The target was xanthine-guanine phosphoribosyltransferase from Firehammervirus.

Target sequence: MSTIKLTWNDIHQALHNLTNEVDLKNFDCILTPNRGGLIITGMLQYLQDIKLPVCVINDSGVINIQNYKKILFLDDINDTSKTIFKIQKVFNGLITFKTLFERYNSPFKTETINIILNDAWLIFPWDVEPEVLNLRK

Starting minibinder sequence: NNSPVTEAEKRRIEEIARGILKTFARLFDPRKWTLRVFVSKAVNKNKIKYIREAFKELGGGIKVEIIVL

Folding the sequences together gives this model.
């Protein structure tokens, strides 16, 4: 039953912290999952006025990232760390992992100041279905 | 609900808080950064109170914001 509903203000505060934690100039590529990770990627690039190649992790498998030396992984939350472990299995290079939020018991630590203490389901402000009602029209 | 916090729950909260604080202290300058801990408002009020107390008592000089949503 428990949920935590994040507002855009919560996201903006977390991004403000993230833009002070990470300097995109130190990286060759951003690696991100679909949806929330892409949103965070766009906002960080906008805030720092830096564009990098963006590699999206898809459901079909391995992403071609071998041409990059310094990779920044970005996502909205680290919960189970499954995506992170999947990447670590297929890439031996230097990856920095960052997320806006992290659950206190995540098996991999992404070094964020924003910790979710309980098993609450996070609802992000972008978790409005892209107009499911519109798709039925 | 407003049930009292059990001794087992208190020990669990303290264990979790120590882990979070230790990680924060290793990675972030406490003069520049505030630890932000998010808790659902559906959590027992007595437990939320104890969570606040635990982070205060264990945090030393670390600034901690408990955000209840």
């Amino acid at each position: 039953m428990s949920t935590i509903k994040l507002t855009w203000n919560d996201i903006h505060q977390a991004l403000h912290n993230l833009t002070n934690e990470v300097d995109l100039k130190n990286f060759d590529c951003i690696l991100t999952p679909n949806r929330g990770g892409l949103i965070i990627t766009g906002m960080l690039q906008y805030l720092q006025d830096i564009k990098l190649p963006v590699c999206v992790i898809n459901d079909s498998g391995v992403i071609n990232i071998q041409n990059y030396k310094k990779i920044l992984f970005l996502d909205d939350i680290n919960d189970t760390s499954k995506t992170i472990f999947k990447i670590q299995k297929v890439f031996n290079g230097l990856i920095t992992f960052k997320t806006l939020f992290e659950r206190y018991n995540s098996p991999f630590k992404t070094e964020t100041i924003n910790i979710i203490l309980n098993d609450a389901w996070l609802i992000f402000p972008w978790d409005v279905e892209p107009e499911v009602l519109n798709l039925r029209k | 609900n407003n049930s009292p916090v059990t001794e087992a729950e208190k020990r669990r909260i303290e264990e979790i808080a120590r882990g979070i604080l230790k990680t924060f202290a290793r990675l972030f300058d406490p003069r520049k950064w505030t630890l932000r801990v998010f808790v659902s408002k559906a959590v027992n009020k007595n437990k939320i109170k104890y969570i606040r107390e635990a982070f205060k008592e264990l945090g030393g000089g670390i600034k901690v914001e408990i955000i209840v949503l």

All structures and effects described here came from computation, not from experiment.

## Round 1: Trp33 to tyrosine

Tyrosine in place of the binder's Trp33 was predicted to be beneficial, and this variant became the reference. From its loop, the tryptophan had rested against target residues Asn17, Asn20, Glu21 and Ile113. The smaller tyrosine ring kept only Glu21 and Ile113, so the contacts alone did not explain the gain.

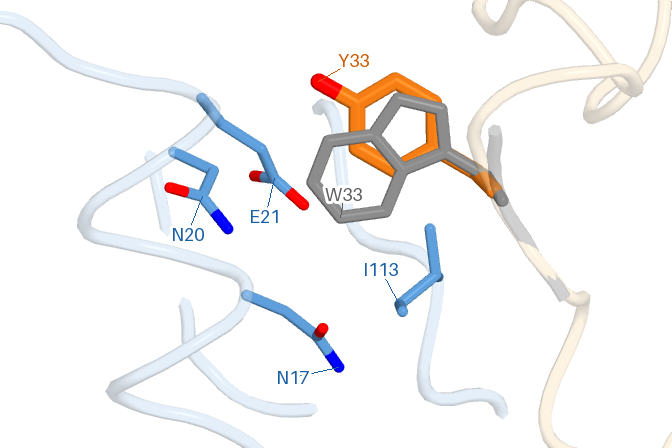
Tyrosine (new side chain, orange) in place of Trp33 (old side chain, gray), with target residues Asn17, Asn20, Glu21 and Ile113 in blue. These views use one predicted model apiece and draw its polar contacts as dashes; the discussion ignores those that don't recur across predictions.

## Round 2: Arg36 to isoleucine

With isoleucine in place of Arg36, the modelled interaction got much weaker, and the reference stood. Arg36 lay in the binder's first strand, whose backbone paired with target Ile113 and Ile115. Its side chain leaned on Ile113 and hydrogen-bonded to the target's Gln13 and Asn114. Isoleucine cannot make those side-chain bonds, a possible reason why the variant had no reliable placement on the target.

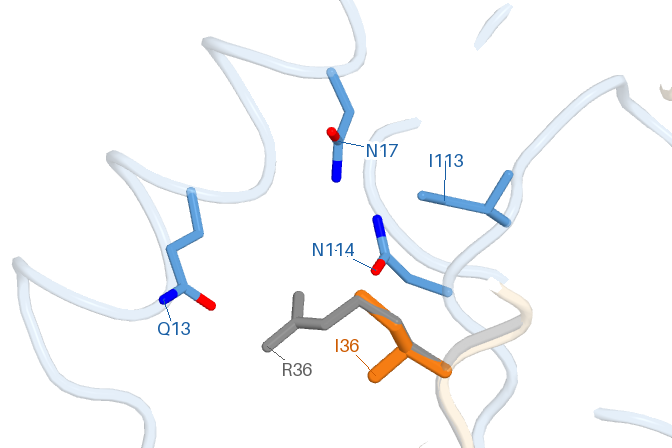
Isoleucine in place of Arg36, overlaid on the earlier design's pose, with target Gln13, Asn17, Ile113 and Asn114.

## Round 3: Phe38 to leucine

Leucine in place of Phe38, on the same binder strand, was expected to give a weaker binder and was dropped. The phenyl ring had touched target Leu6, Phe101, Asn114 and Ile116. Leucine preserved the backbone pairing with target Ile115 and Leu117, but its side chain reached only Phe101 and Ile116, suggesting that it filled this largely hydrophobic patch less well. Nearby, binder Tyr33 traded target Ile113 for a hydrogen bond to the Asn20 backbone, and binder Arg36 settled against Asn114.

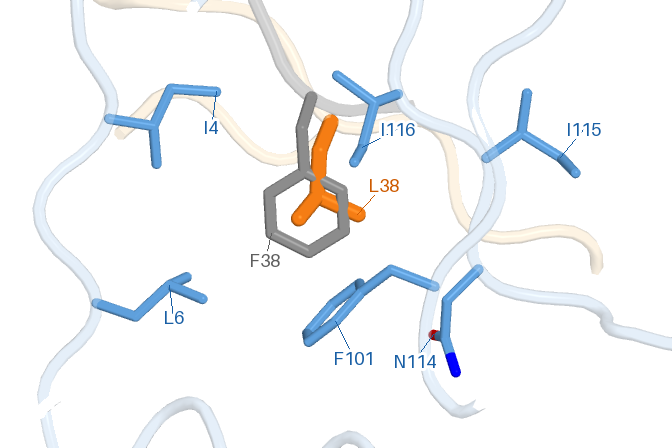
Leucine in place of Phe38, among target Ile4, Leu6, Phe101, Asn114, Ile115 and Ile116.

## Round 4: Arg36 to asparagine

Asparagine in place of the binder's Arg36 was predicted to be severely damaging and was not kept. No dependable model of the complex emerged. Asparagine can donate hydrogen bonds, but it lacks arginine's charge and was probably too short to span target Gln13 and Asn114 while covering Ile113.

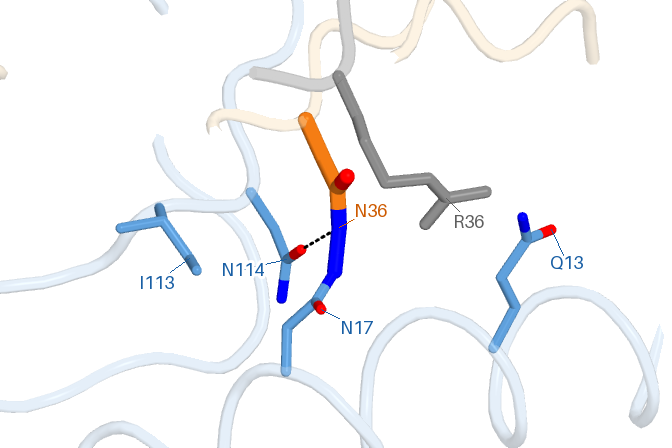
Asparagine in place of Arg36, near target Gln13, Asn17, Ile113 and Asn114.

## Round 5: Arg36 to leucine

The design with leucine in place of Arg36 was expected to be a far weaker binder, leaving the reference unchanged. Its position on the target was uncertain. In principle leucine could mimic arginine's nonpolar contact with target Ile113, but it had nothing polar to offer Gln13 or Asn114.

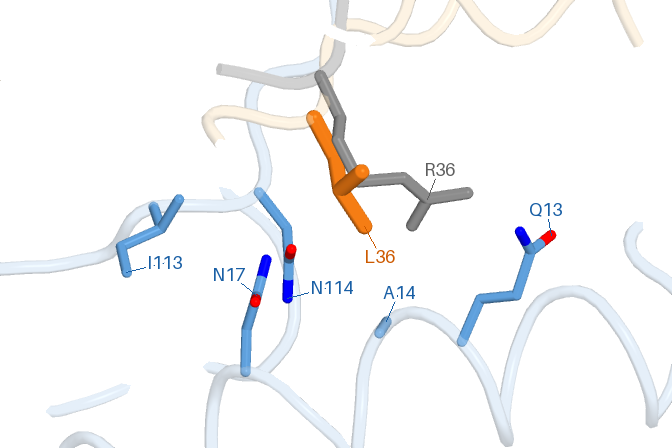
Leucine in place of Arg36, with target Gln13, Ala14, Asn17, Ile113 and Asn114.

## Round 6: Ile20 to valine

The modelled interaction got stronger with valine in place of Ile20, and this mutation joined Tyr33 in the reference. In the binder's first helix, isoleucine had touched target Tyr104 and Ile115, whereas valine met only Ile115. Elsewhere, binder Ile16 and Phe55 now reached target Leu117, and binder Thr23 reached target Lys109, although binder Ser40 lost a hydrogen bond to target Ser2. Trimming one carbon may have let the helices sit more snugly on the target.

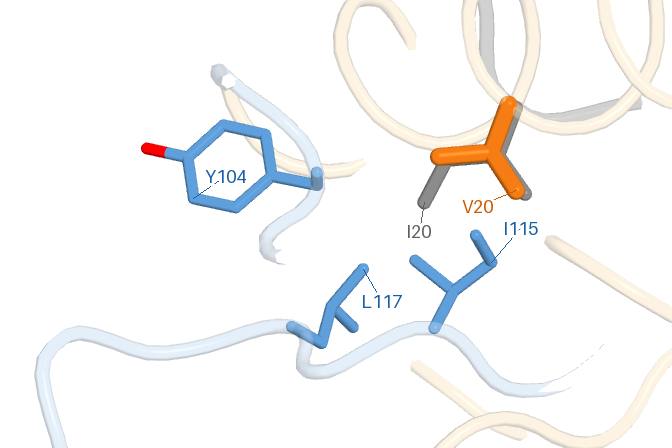
Valine in place of Ile20, beside target Tyr104, Ile115 and Leu117.

## Round 7: Arg36 to asparagine, alongside Val20

Tried on the new reference, asparagine in place of Arg36 was predicted to be deleterious, though less severely than before, and was again discarded. The strand pairing and a hydrogen bond to target Asn114 survived, but the bond to Gln13 and the side-chain contact with Ile113 did not. Binder Tyr33 also left Ile113, and binder Ser40 lost its bond to the backbone of target Thr3. New contacts from binder Ile67 to target Gln13, and from binder Leu69 to target Leu6 and Asp10, apparently did not compensate.

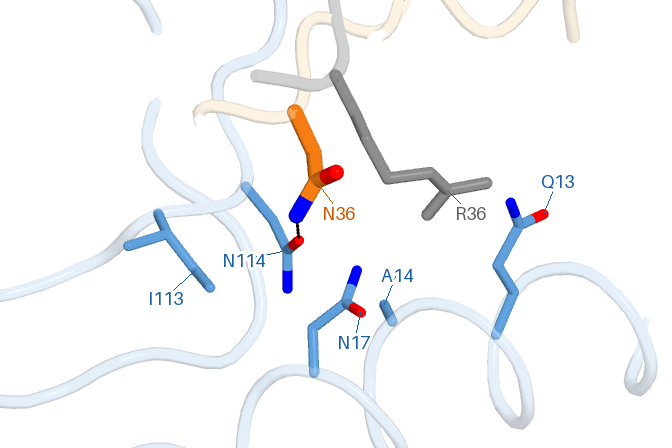
Asparagine in place of Arg36, with target Gln13, Ala14, Asn17, Ile113 and Asn114.

## Round 8: Phe28 to glutamine

Glutamine in place of Phe28 was predicted to be highly deleterious, so phenylalanine stayed. This binder loop residue had nestled against target Glu21, Glu111, Thr112 and Ile113, and the variant could not be positioned with any certainty. Although most of those neighbors are polar, their carbon atoms may have favored a broad, flat ring over a flexible amide.

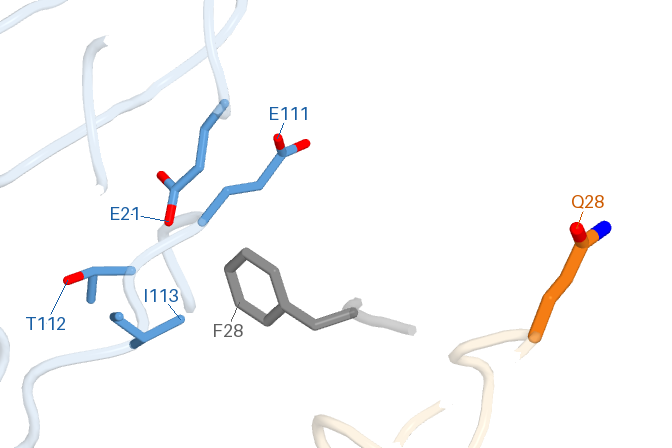
Glutamine in place of Phe28, overlaid on the earlier design's pose, with target Glu21, Glu111, Thr112 and Ile113.

## Round 9: Phe28 to leucine

Leucine in place of the binder's Phe28 made the modelled interaction much weaker and was set aside. There was no trustworthy arrangement from which to read new contacts. Hydrophobicity alone seemed insufficient to replace the ring between target Glu21 and the Glu111 to Ile113 loop.

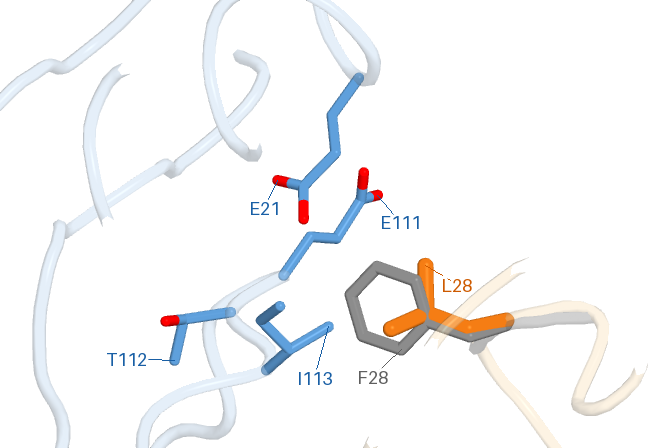
Leucine in place of Phe28, superimposed on the earlier design's pose, with target Glu21, Glu111, Thr112 and Ile113.

## Round 10: Phe28 to histidine

A far weaker binder was expected from histidine in place of Phe28, and the reference held. The binding geometry was again unresolved. Histidine is flat and aromatic, but smaller and more polar than phenylalanine. Taken with glutamine and leucine, it suggested that the site needed size, flatness and nonpolar character together.

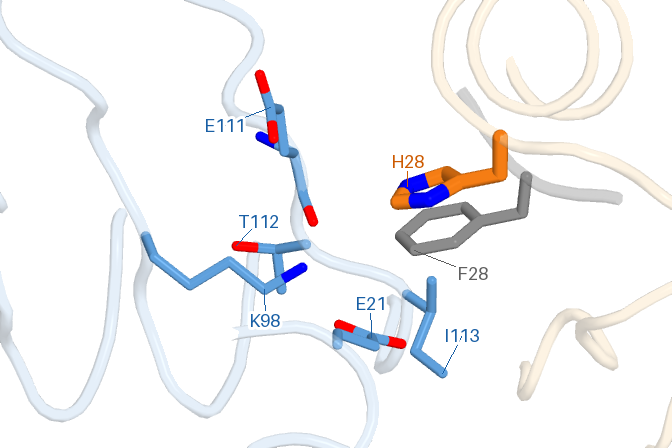
Histidine in place of Phe28, near target Glu21, Lys98, Glu111, Thr112 and Ile113.

## Round 11: Phe24 to tyrosine

Tyrosine in place of Phe24, in the binder's first helix, was predicted to be very damaging and was not carried forward. Either ring touched target Ile113, but binder Tyr33 now lost that residue, and binder Ser40 lost its contact with target Ile4 and its backbone hydrogen bond to target Asn118. The added hydroxyl may have been hard to accommodate, shifting the binder slightly.

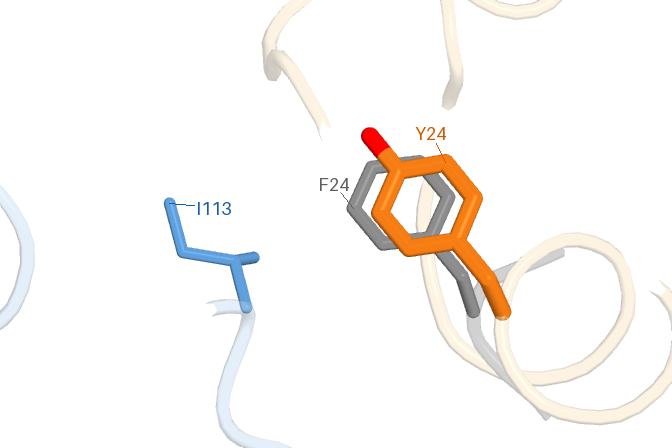
Tyrosine in place of Phe24, beside target Ile113.

## Round 12: Phe24 to valine

With valine in place of the binder's Phe24, the modelled interaction weakened sharply, and the mutation was dropped. The prediction did not settle on a convincing complex. Valine was probably too short to cover target Ile113 as the ring had, and its beta-branching is generally unfavorable in a helix.

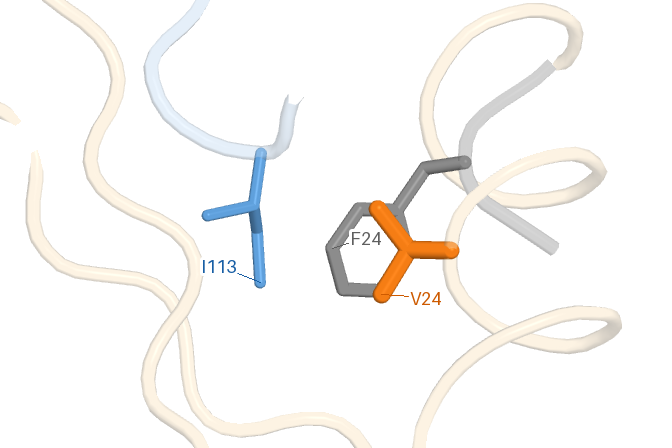
Valine in place of Phe24, shown with target Ile113.

## Round 13: Arg36 to methionine

Methionine in place of the binder's Arg36 was predicted to be strongly deleterious, so arginine remained. The variant had no well-defined binding mode. Methionine resembles arginine's long, flexible stem, which implied that the missing guanidinium group, partner to target Gln13 and Asn114, mattered.

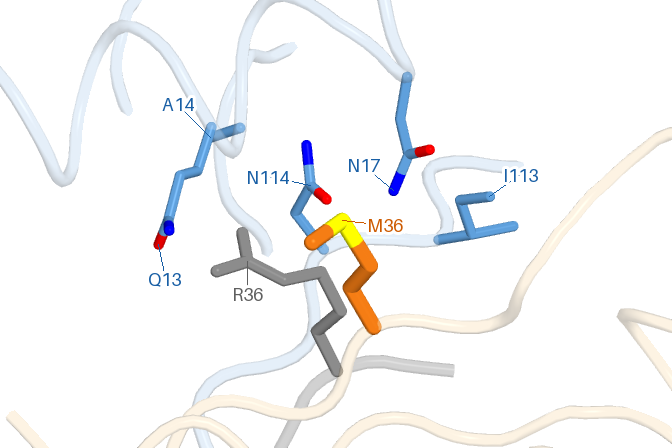
Methionine in place of Arg36, among target Gln13, Ala14, Asn17, Ile113 and Asn114.

## Round 14: Phe24 to methionine

The variant with methionine in place of Phe24 was expected to be a much weaker binder and was rejected. Methionine still touched target Ile113, but binder Arg36 no longer lay against that residue, and binder Thr23 parted from target Lys109. These modest changes only partly explained so large an effect. The rigid, nonpolar phenyl ring may also have braced its neighbors.

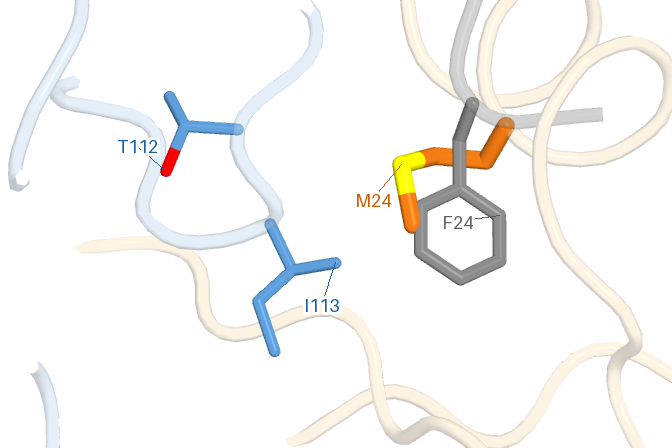
Methionine in place of Phe24, near target Thr112 and Ile113.

## Round 15: Val43 to threonine

Threonine in place of Val43 was predicted to be advantageous and entered the reference with Val20 and Tyr33. In this binder loop, valine had simply rested against target Asn118, whereas threonine hydrogen-bonded to it. The two side chains are nearly the same shape, so the gain plausibly came from giving the target's amide a polar partner.

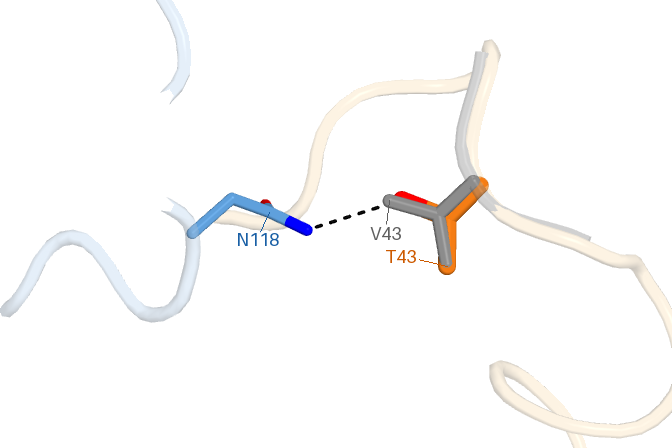
Threonine in place of Val43, beside target Asn118.

## Round 16: Arg36 to valine

Valine in place of the binder's Arg36 left the modelled interaction far weaker and was not adopted. In this reference, arginine no longer bonded to target Gln13, but it still bonded to Asn114 and lay along Ile113. The variant could not be placed reliably. Valine suits a strand, yet presumably lacked the reach and polarity needed here.

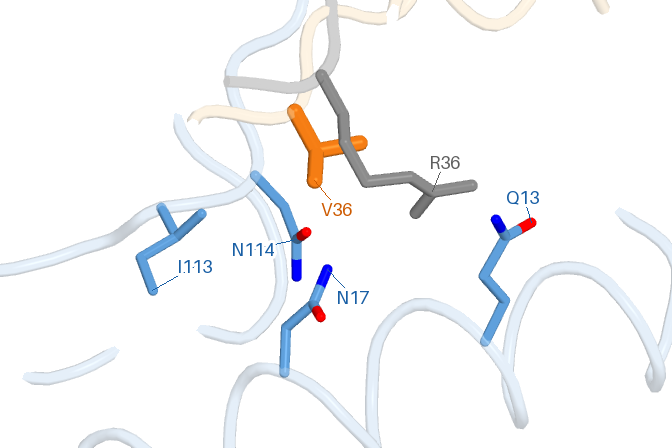
Valine in place of Arg36, with target Gln13, Asn17, Ile113 and Asn114.

## The resulting design

The best design carried valine in place of Ile20, tyrosine in place of Trp33 and threonine in place of Val43. It was expected to be a much stronger binder than the starting design, and its interface was modelled with confidence.

Final sequence: NNSPVTEAEKRRIEEIARGVLKTFARLFDPRKYTLRVFVSKATNKNKIKYIREAFKELGGGIKVEIIVL

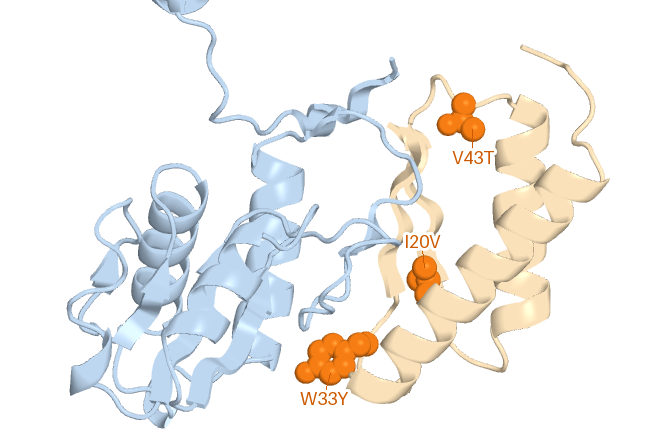
The whole final complex, with the target in pale blue, the binder in pale orange and the side chains that differ from the start as orange spheres.

## What the target wants from a binder

The predictions favored a binder strand, residues 36 to 38, paired through its backbone with target Ile113, Ile115 and Leu117. Position 36 called for arginine's combination of length and a polar, charged tip, since hydrophobic residues and the shorter asparagine all fared worse. At position 38, phenylalanine was preferred to leucine.

Around target Ile113, the models favored phenylalanine at binder positions 24 and 28, where every replacement tried was predicted to be very damaging. Hydrophobic binder residues Ile16, Val37, Val39, Ile51 and Phe55 surrounded target Leu117, though none was tested by mutation.

The predicted gains came from conservative changes around this core: a smaller aliphatic residue at binder position 20, a smaller aromatic at 33, and a hydroxyl at 43 to meet target Asn118. The changes to avoid, on these predictions, were removing the binder's Arg36 and shrinking or adding polarity to its Phe24 and Phe28.